# Designing a nanobody against a molybdopterin synthase sulfur carrier subunit

The target is the molybdopterin synthase sulfur carrier subunit from Candidatus Hadarchaeia.

Target sequence: MKIKVTFYTRLKEFTGEAQTTVELEENGTVLDLMKKLAEKYGKPFEEYVLDPNQGIKPYIKVVAKAPATGEKLKDGSSVSILLDTDAFLKGRKEVEIYPIIGGG

Starting nanobody, numbered sequentially along the chain: QVQLVESGGGLVQAGGSLRLSCAASGYTYSILIMGWYRQAPGKERELVAGIGRRSGYTYYADSVKGRFTISRDNAKNTVYLQMNSLKPEDTAVYYCAARSYGSSGYNYWGQGTQVTVSS

Modelled complex:
């Protein structure tokens, strides 16, 4: 499956681009996505977004761009969904990644 | 260290049901995902169903969606696979598997349990 990824704020400094596309297996997770991105963009990106014990740094948020209607994830929400590290991405087309530090 | 112990396999007629259980012991909060793989003779292993330990978000292979249900009991460190409307093509060894945060893939495996579906 192909996932379009949009980077915000300081993440663009590590990637040099606002968007990319990642190919994952159908059983790919948020963690798999982040590891693929780390392979692509290298060690500075990896150290900024990954934690060897927690998977993803707590200040990194991954949000699904859900359809306006009909789709529900872990809390019954159908609009925008904050994805946990262990979330499967099957059925997703787009995600956004934010570093949320200090300002929320 | 995590040990995974499966139970619930056996022989069943087509259209029947089985419930597999996988109890995890010795693991810590580091387990990210638990799931069930299967391997039929002459085929590669495939992830059949998975569940996030914290989120509860599930995955199903297309071949089992609507027939199989994965669930969890975090108090018992156990996941279940309810298999309904079984078909002969579901015949395989079913493996419980777990993935930790520090791993690039599923790094803990059970011994496997045979599921045989006769016509």

Every structure and binding outcome here comes from computation, not from experimental measurement.

## CDR1 and CDR2

Design 1 makes the mutation Y29R in the binder's CDR1, where the tyrosine has no stable contact with the target. Does it give better predicted affinity than the parent sequence, the best design so far?

Result: No, predicted affinity is about equal. The arginine finds no lasting partner either, so this position probably contributes little. The parent sequence stays.

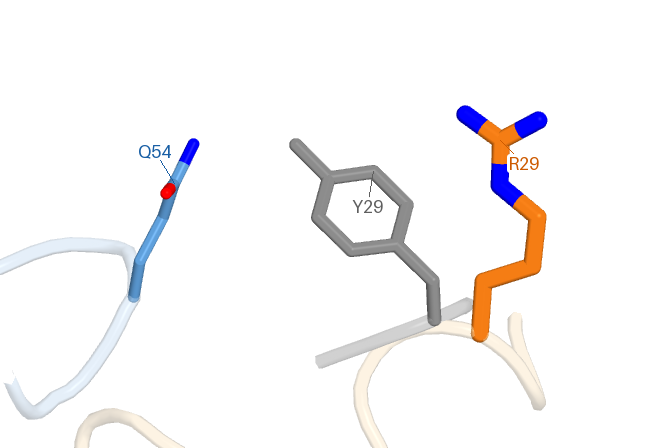
Y29R near target Q54, with the old side chain in gray, the new one in orange and target residues in blue. Throughout, dashed lines are the polar contacts of just the one model drawn; the text counts only contacts that most of the models share.

Design 2 combines I33T and S55R. In CDR1, I33 packs against target T29 and F88; in CDR2, S55 hydrogen-bonds to target D86 through both backbone and side chain. Is the variant predicted to bind more strongly or more weakly?

Result: More weakly, and it has no reliable modelled pose. Losing nonpolar surface at 33 or the small hydroxyl side chain at 55 could be responsible. Neither mutation is kept.

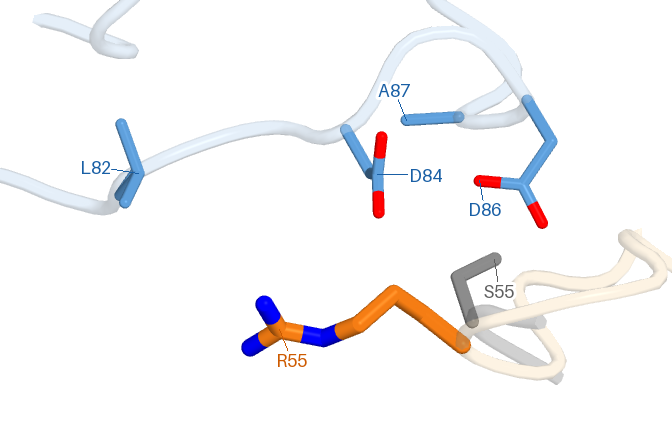
S55R with target L82, D84, D86 and A87.

Design 3 pairs I33T, again at the contact with target T29 and F88, with R54Y in CDR2, where the arginine's backbone bonds to target D86. True or false: predicted affinity rises.

Result: False; it falls sharply, and the pair is dropped. The binding position is uncertain. Removing a positive charge near target D84 and D86 may hurt, but so may the threonine.

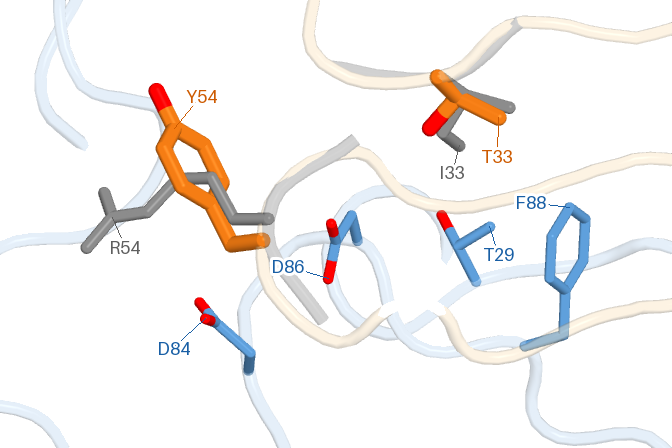
I33T and R54Y, laid onto the earlier design's pose, with target T29, D84, D86 and F88.

## CDR3 near target D32 and Q54

Design 4 brings together Y29W, R99Q and Y101E. Binder Y29 has no steady partner, R99 forms a salt bridge with target D32 while lying near the like-charged K35, and Y101 rests on target Q54 and T85. Would predicted binding differ from the parent sequence's?

Result: Yes, it is much weaker, with no dependable pose, so the parent sequence stands. Giving up the salt bridge and adding an acid near an already acidic surface are plausible causes, though they are not tested separately.

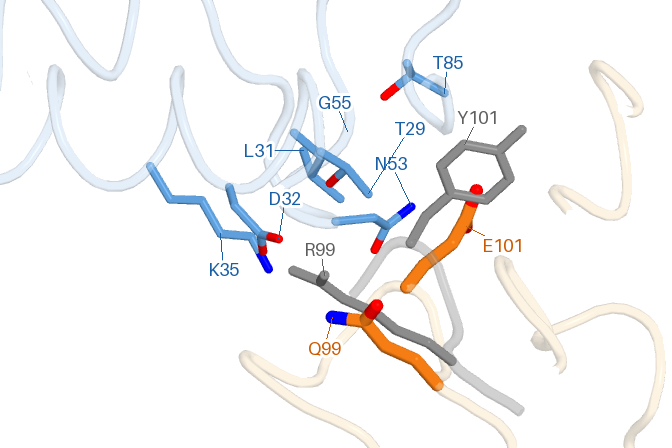
Y101E and R99Q with target residues including D32, K35, N53 and T85.

Design 5 makes only Y101T, replacing the CDR3 ring that rests on target Q54 and T85. Is predicted binding tighter or looser?

Result: Tighter. The threonine packs against target N53 and Q54 and hydrogen-bonds to the N53 backbone. A short polar side chain seems to suit this loop, with the new bond making up for the lost T85 contact. Y101T enters the parent sequence.

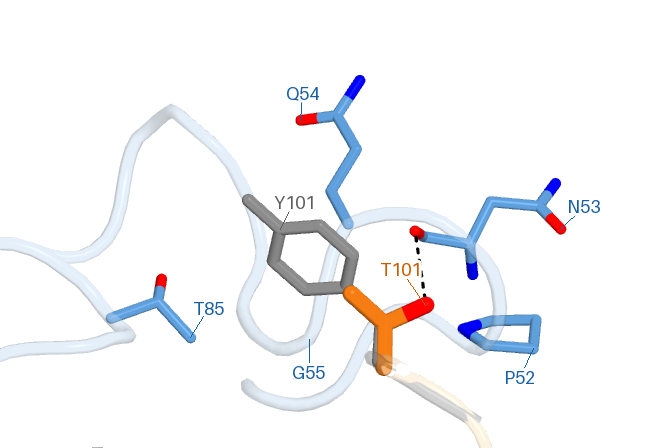
Y101T with target P52, N53, Q54, G55 and T85.

## Around target D86 and F88

Design 6 makes T58F in CDR2, where the threonine only grazes target F88. Does it improve predicted affinity?

Result: No, predicted affinity is poorer, and T58 stays. The phenylalanine is hardly in touch with F88 either. Binder Y57 gains a bond to the target's D84 backbone and packs on D84 and D86, but binder S55 loses both bonds to D86. The bulky ring apparently shifts the loop into a less favorable arrangement.

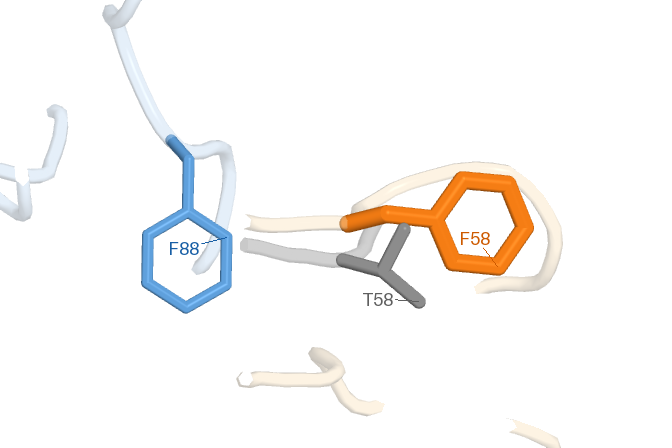
T58F with target F88.

Design 7 makes I33V, trimming one carbon from the side chain that contacts target T29 and F88. Which describes the predicted result, a stronger binder or a weaker one?

Result: A weaker one, with no trustworthy pose, and it is set aside. Valine may fill the space less well in this sequence, although there are no reliable contacts to confirm that.

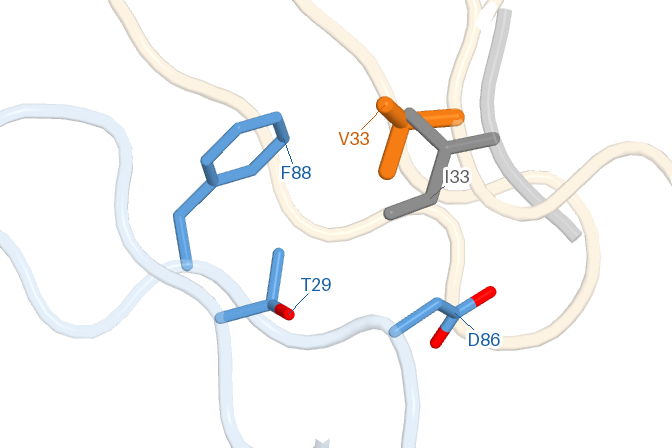
I33V with target T29, D86 and F88.

Design 8 combines R54L, T101Y and G102S. The binder's R54 backbone bonds to target D86, T101 bonds to N53 and packs on N53 and Q54, and G102 brushes K35 and P52. True or false: the set boosts predicted affinity.

Result: False; predicted affinity goes down, and the set is not adopted. L54 keeps its backbone bond, and binder S55 gains contact with target D84. Y101 packs on Q54 and bonds to K35 through its backbone, while S102 merely skims K35. The lost N53 bond or the lost charge at 54 could explain the decline.

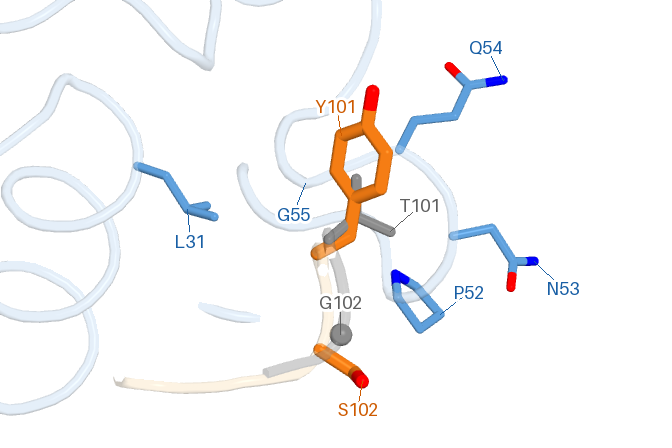
T101Y and G102S with target L31, P52, N53, Q54 and G55.

Design 9 combines I33V with Y57S. Binder I33 contacts target T29 and F88, while Y57 in CDR2 lies against target L83 and A87. Would predicted binding change?

Result: Yes, it is much stronger. V33 retains the F88 contact, and S57 packs on A87 and hydrogen-bonds to the F88 backbone. Since I33V alone does worse on the same parent sequence, the serine makes the difference, perhaps by letting CDR2 settle closer to the target backbone. Whether it needs the valine is untested. Both are carried forward.

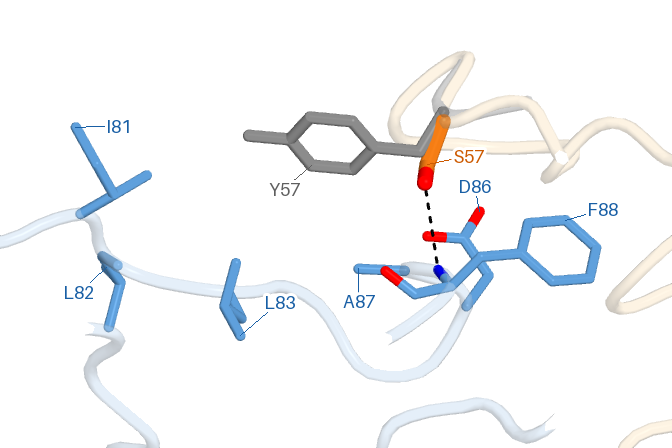
Y57S with target residues including L83, D86, A87 and F88.

## CDR3 and the neighboring CDR2

Design 10 makes Y106E in CDR3, where the tyrosine lightly touches target F88. Is the variant expected to bind more tightly or more loosely?

Result: More loosely, so Y106 remains. The glutamate only brushes target N27. Binder T101 gains a backbone bond to target K35, and binder R99 is no longer close to that lysine's like charge. Both changes look helpful, so the contacts do not explain the loss.

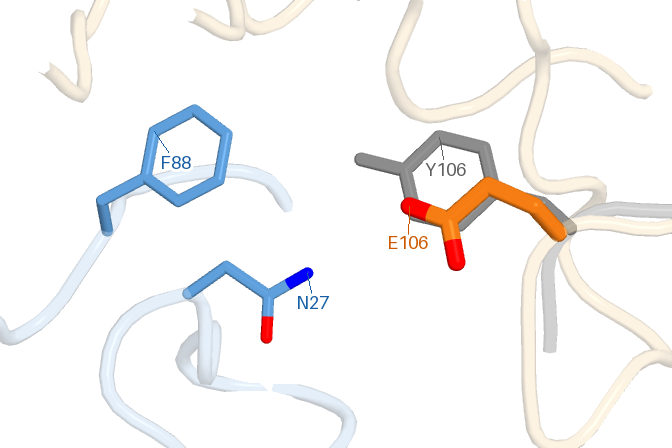
Y106E with target N27 and F88.

Design 11 combines G50I, S57W and S103D. Binder G50 just reaches target F88, S57 packs on A87 and bonds to the F88 backbone, and S103 makes a backbone bond to K35. Does predicted affinity improve?

Result: No, it is far poorer, and no clear pose emerges. Two bulky side chains may crowd F88, and tryptophan cannot reproduce the serine's hydroxyl bond, though the aspartate could also contribute. All three are discarded.

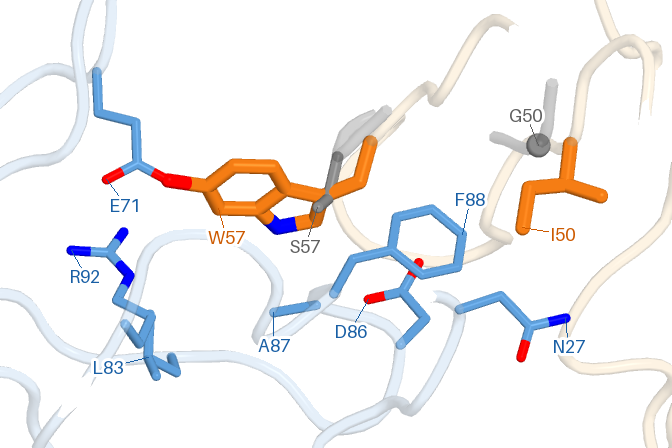
S57W and G50I with target residues including L83, D86, A87 and F88.

Design 12 combines T101Y, G102S and S104D in CDR3. In the current parent sequence, T101 packs only on target Q54, G102 grazes K35 and P52, and S104 grazes K35. Is this a stronger or a weaker predicted binder?

Result: A stronger one, and all three enter the parent sequence. Y101 packs on target Q54 and T85, S102 has no stable contact, and D104 forms a salt bridge with K35. That charge pair is an appealing explanation, but no design isolates it. Threonine has also already lost its N53 bond here, so restoring tyrosine may cost less than in design 8.

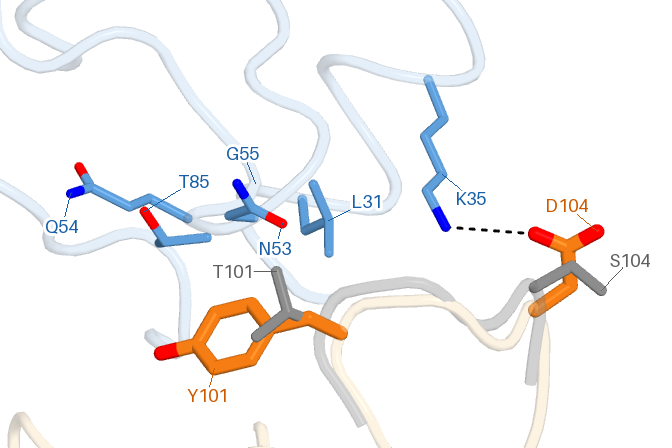
T101Y and S104D with target residues including K35, Q54 and T85.

## CDR2 along target residues 84 to 90

Design 13 makes S55K, replacing the binder serine that bonds to target D86 through both backbone and side chain. True or false: predicted affinity goes up.

Result: False; it drops steeply, and S55 is retained. The lysine keeps the backbone bond and packs on target D84, but loses the side-chain bond and forms no salt bridge. A well-placed hydroxyl seems to matter more here than an opposite charge, which also fits S55R in design 2.

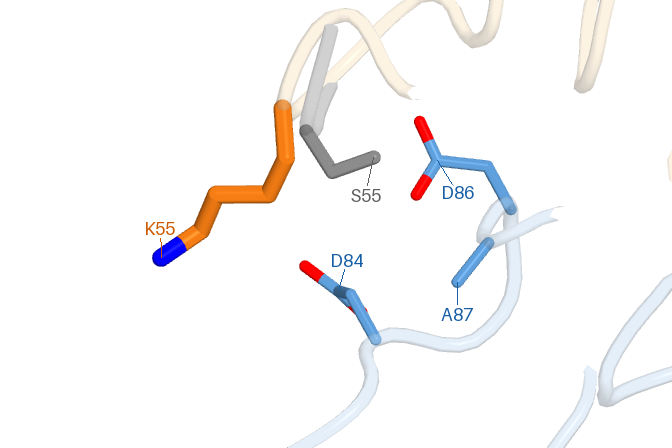
S55K with target D84, D86 and A87.

Design 14 combines Y59E, R99Y and D104Y. Binder Y59 in CDR2 spans target E26, N27, F88 and K90, R99 pairs with D32 near K35, and D104 pairs with K35. Would predicted binding be any different?

Result: Yes, far weaker, without a convincing pose. The set removes a broad aromatic contact and two salt bridges at once, so no single mutation can be blamed. The parent sequence is unchanged.

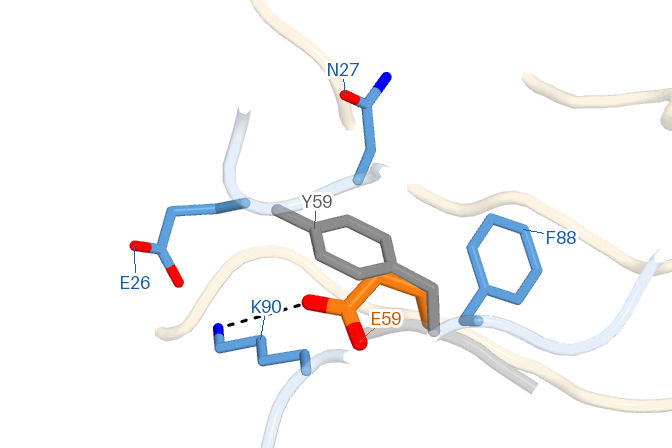
Y59E with target E26, N27, F88 and K90.

Design 15 pairs G52R with Y59Q. Binder G52 sits lightly against target D86 and F88, and Y59 covers E26, N27, F88 and K90. Is modelled binding tighter or looser?

Result: Much looser, with the pose unresolved, and the pair is dropped. Arginine may not fit where glycine sits, and glutamine lacks the tyrosine's broad, flat face.

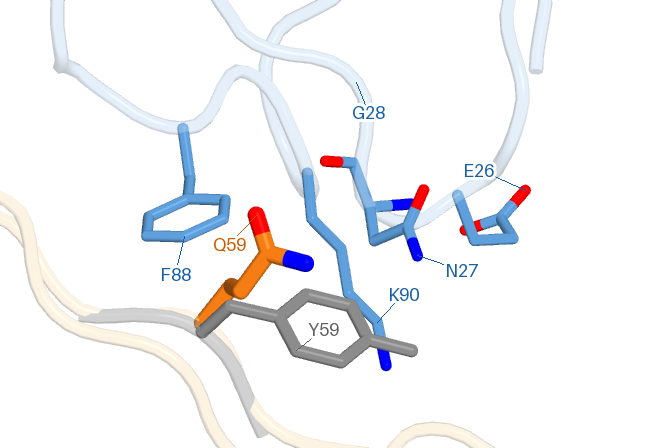
Y59Q, laid onto the earlier design's pose, with target E26, N27, G28, F88 and K90.

Design 16 makes T58S, at a binder position with only marginal contact to target F88. Does it give better predicted affinity?

Result: No, about equal, and T58 stays. Serine makes the same faint contact. The position appears to tolerate a small side chain better than the phenylalanine of design 6.

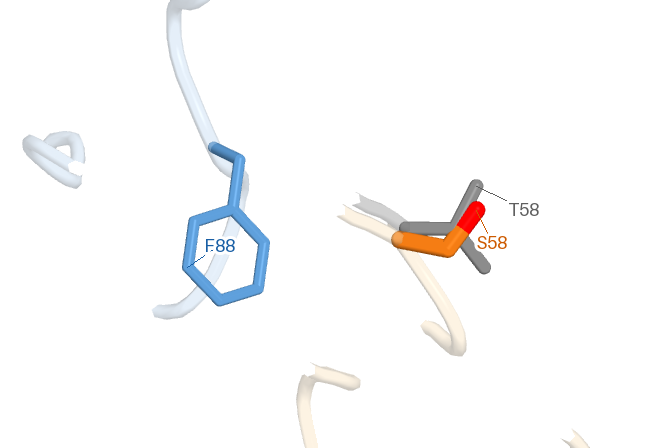
T58S with target F88.

Design 17 makes Y59D, replacing the binder ring that lies across target E26, N27, F88 and K90. Is it predicted to be a stronger or a weaker binder?

Result: A weaker one, so Y59 stays. The aspartate keeps contact with F88 and forms a salt bridge with K90, but loses E26 and N27. The charge pair apparently cannot replace the ring's wide coverage, consistent with the other designs that remove this tyrosine.

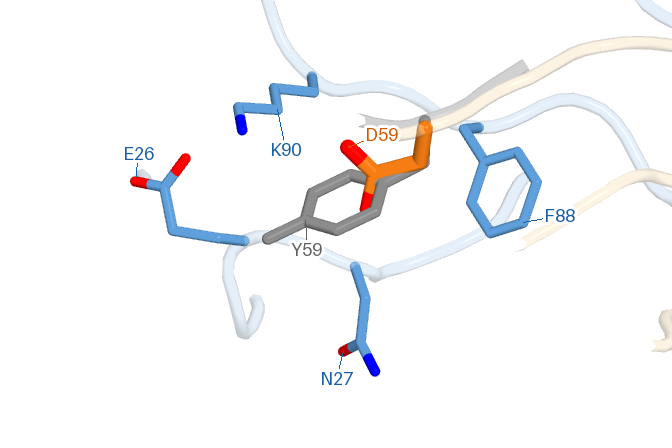
Y59D with target E26, N27, F88 and K90.

## What the target wants from a binder

Design 12 is the best overall, with a confidently modelled interface and far better predicted binding than the start. It carries I33V, Y57S, G102S and S104D, with position 101 back to tyrosine.

Final sequence: QVQLVESGGGLVQAGGSLRLSCAASGYTYSILVMGWYRQAPGKERELVAGIGRRSGSTYYADSVKGRFTISRDNAKNTVYLQMNSLKPEDTAVYYCAARSYSSDGYNYWGQGTQVTVSS

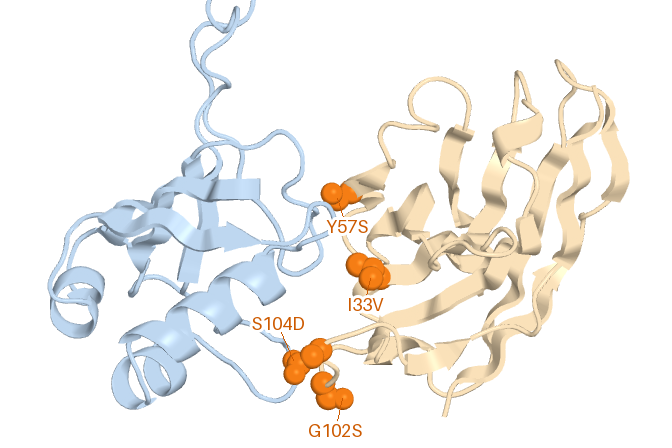
The whole final complex, with the target in pale blue, the binder in pale orange and side chains that differ from the start as orange spheres.

The predictions favor a CDR2 that fits closely along target residues 84 to 90. The backbones of binder R53, R54 and S55 all bond to target D86, S55 adds its hydroxyl, and R54 forms a salt bridge with D84. Serine suits binder position 57, where it reaches the target's F88 backbone, and 59 prefers its tyrosine. Nonpolar CDR1 residues flank this region, with L32 on target L31, T85 and D86, and V33, favored in the company of S57, on F88. From the framework, L47 meets target N27, while the Y60 backbone and D62 hold K90.

In CDR3, the predictions favor complementary charges, with binder R99 facing target D32 and D104 facing K35. Position 101 can take threonine or tyrosine against target Q54, depending on the surrounding sequence.

They disfavor lysine at binder position 55, phenylalanine at 58, and acids in place of Y59 or Y106. Large residues at 50 and 52, tryptophan at 57 and threonine at 33 also look risky, though these appear only in combination with other mutations.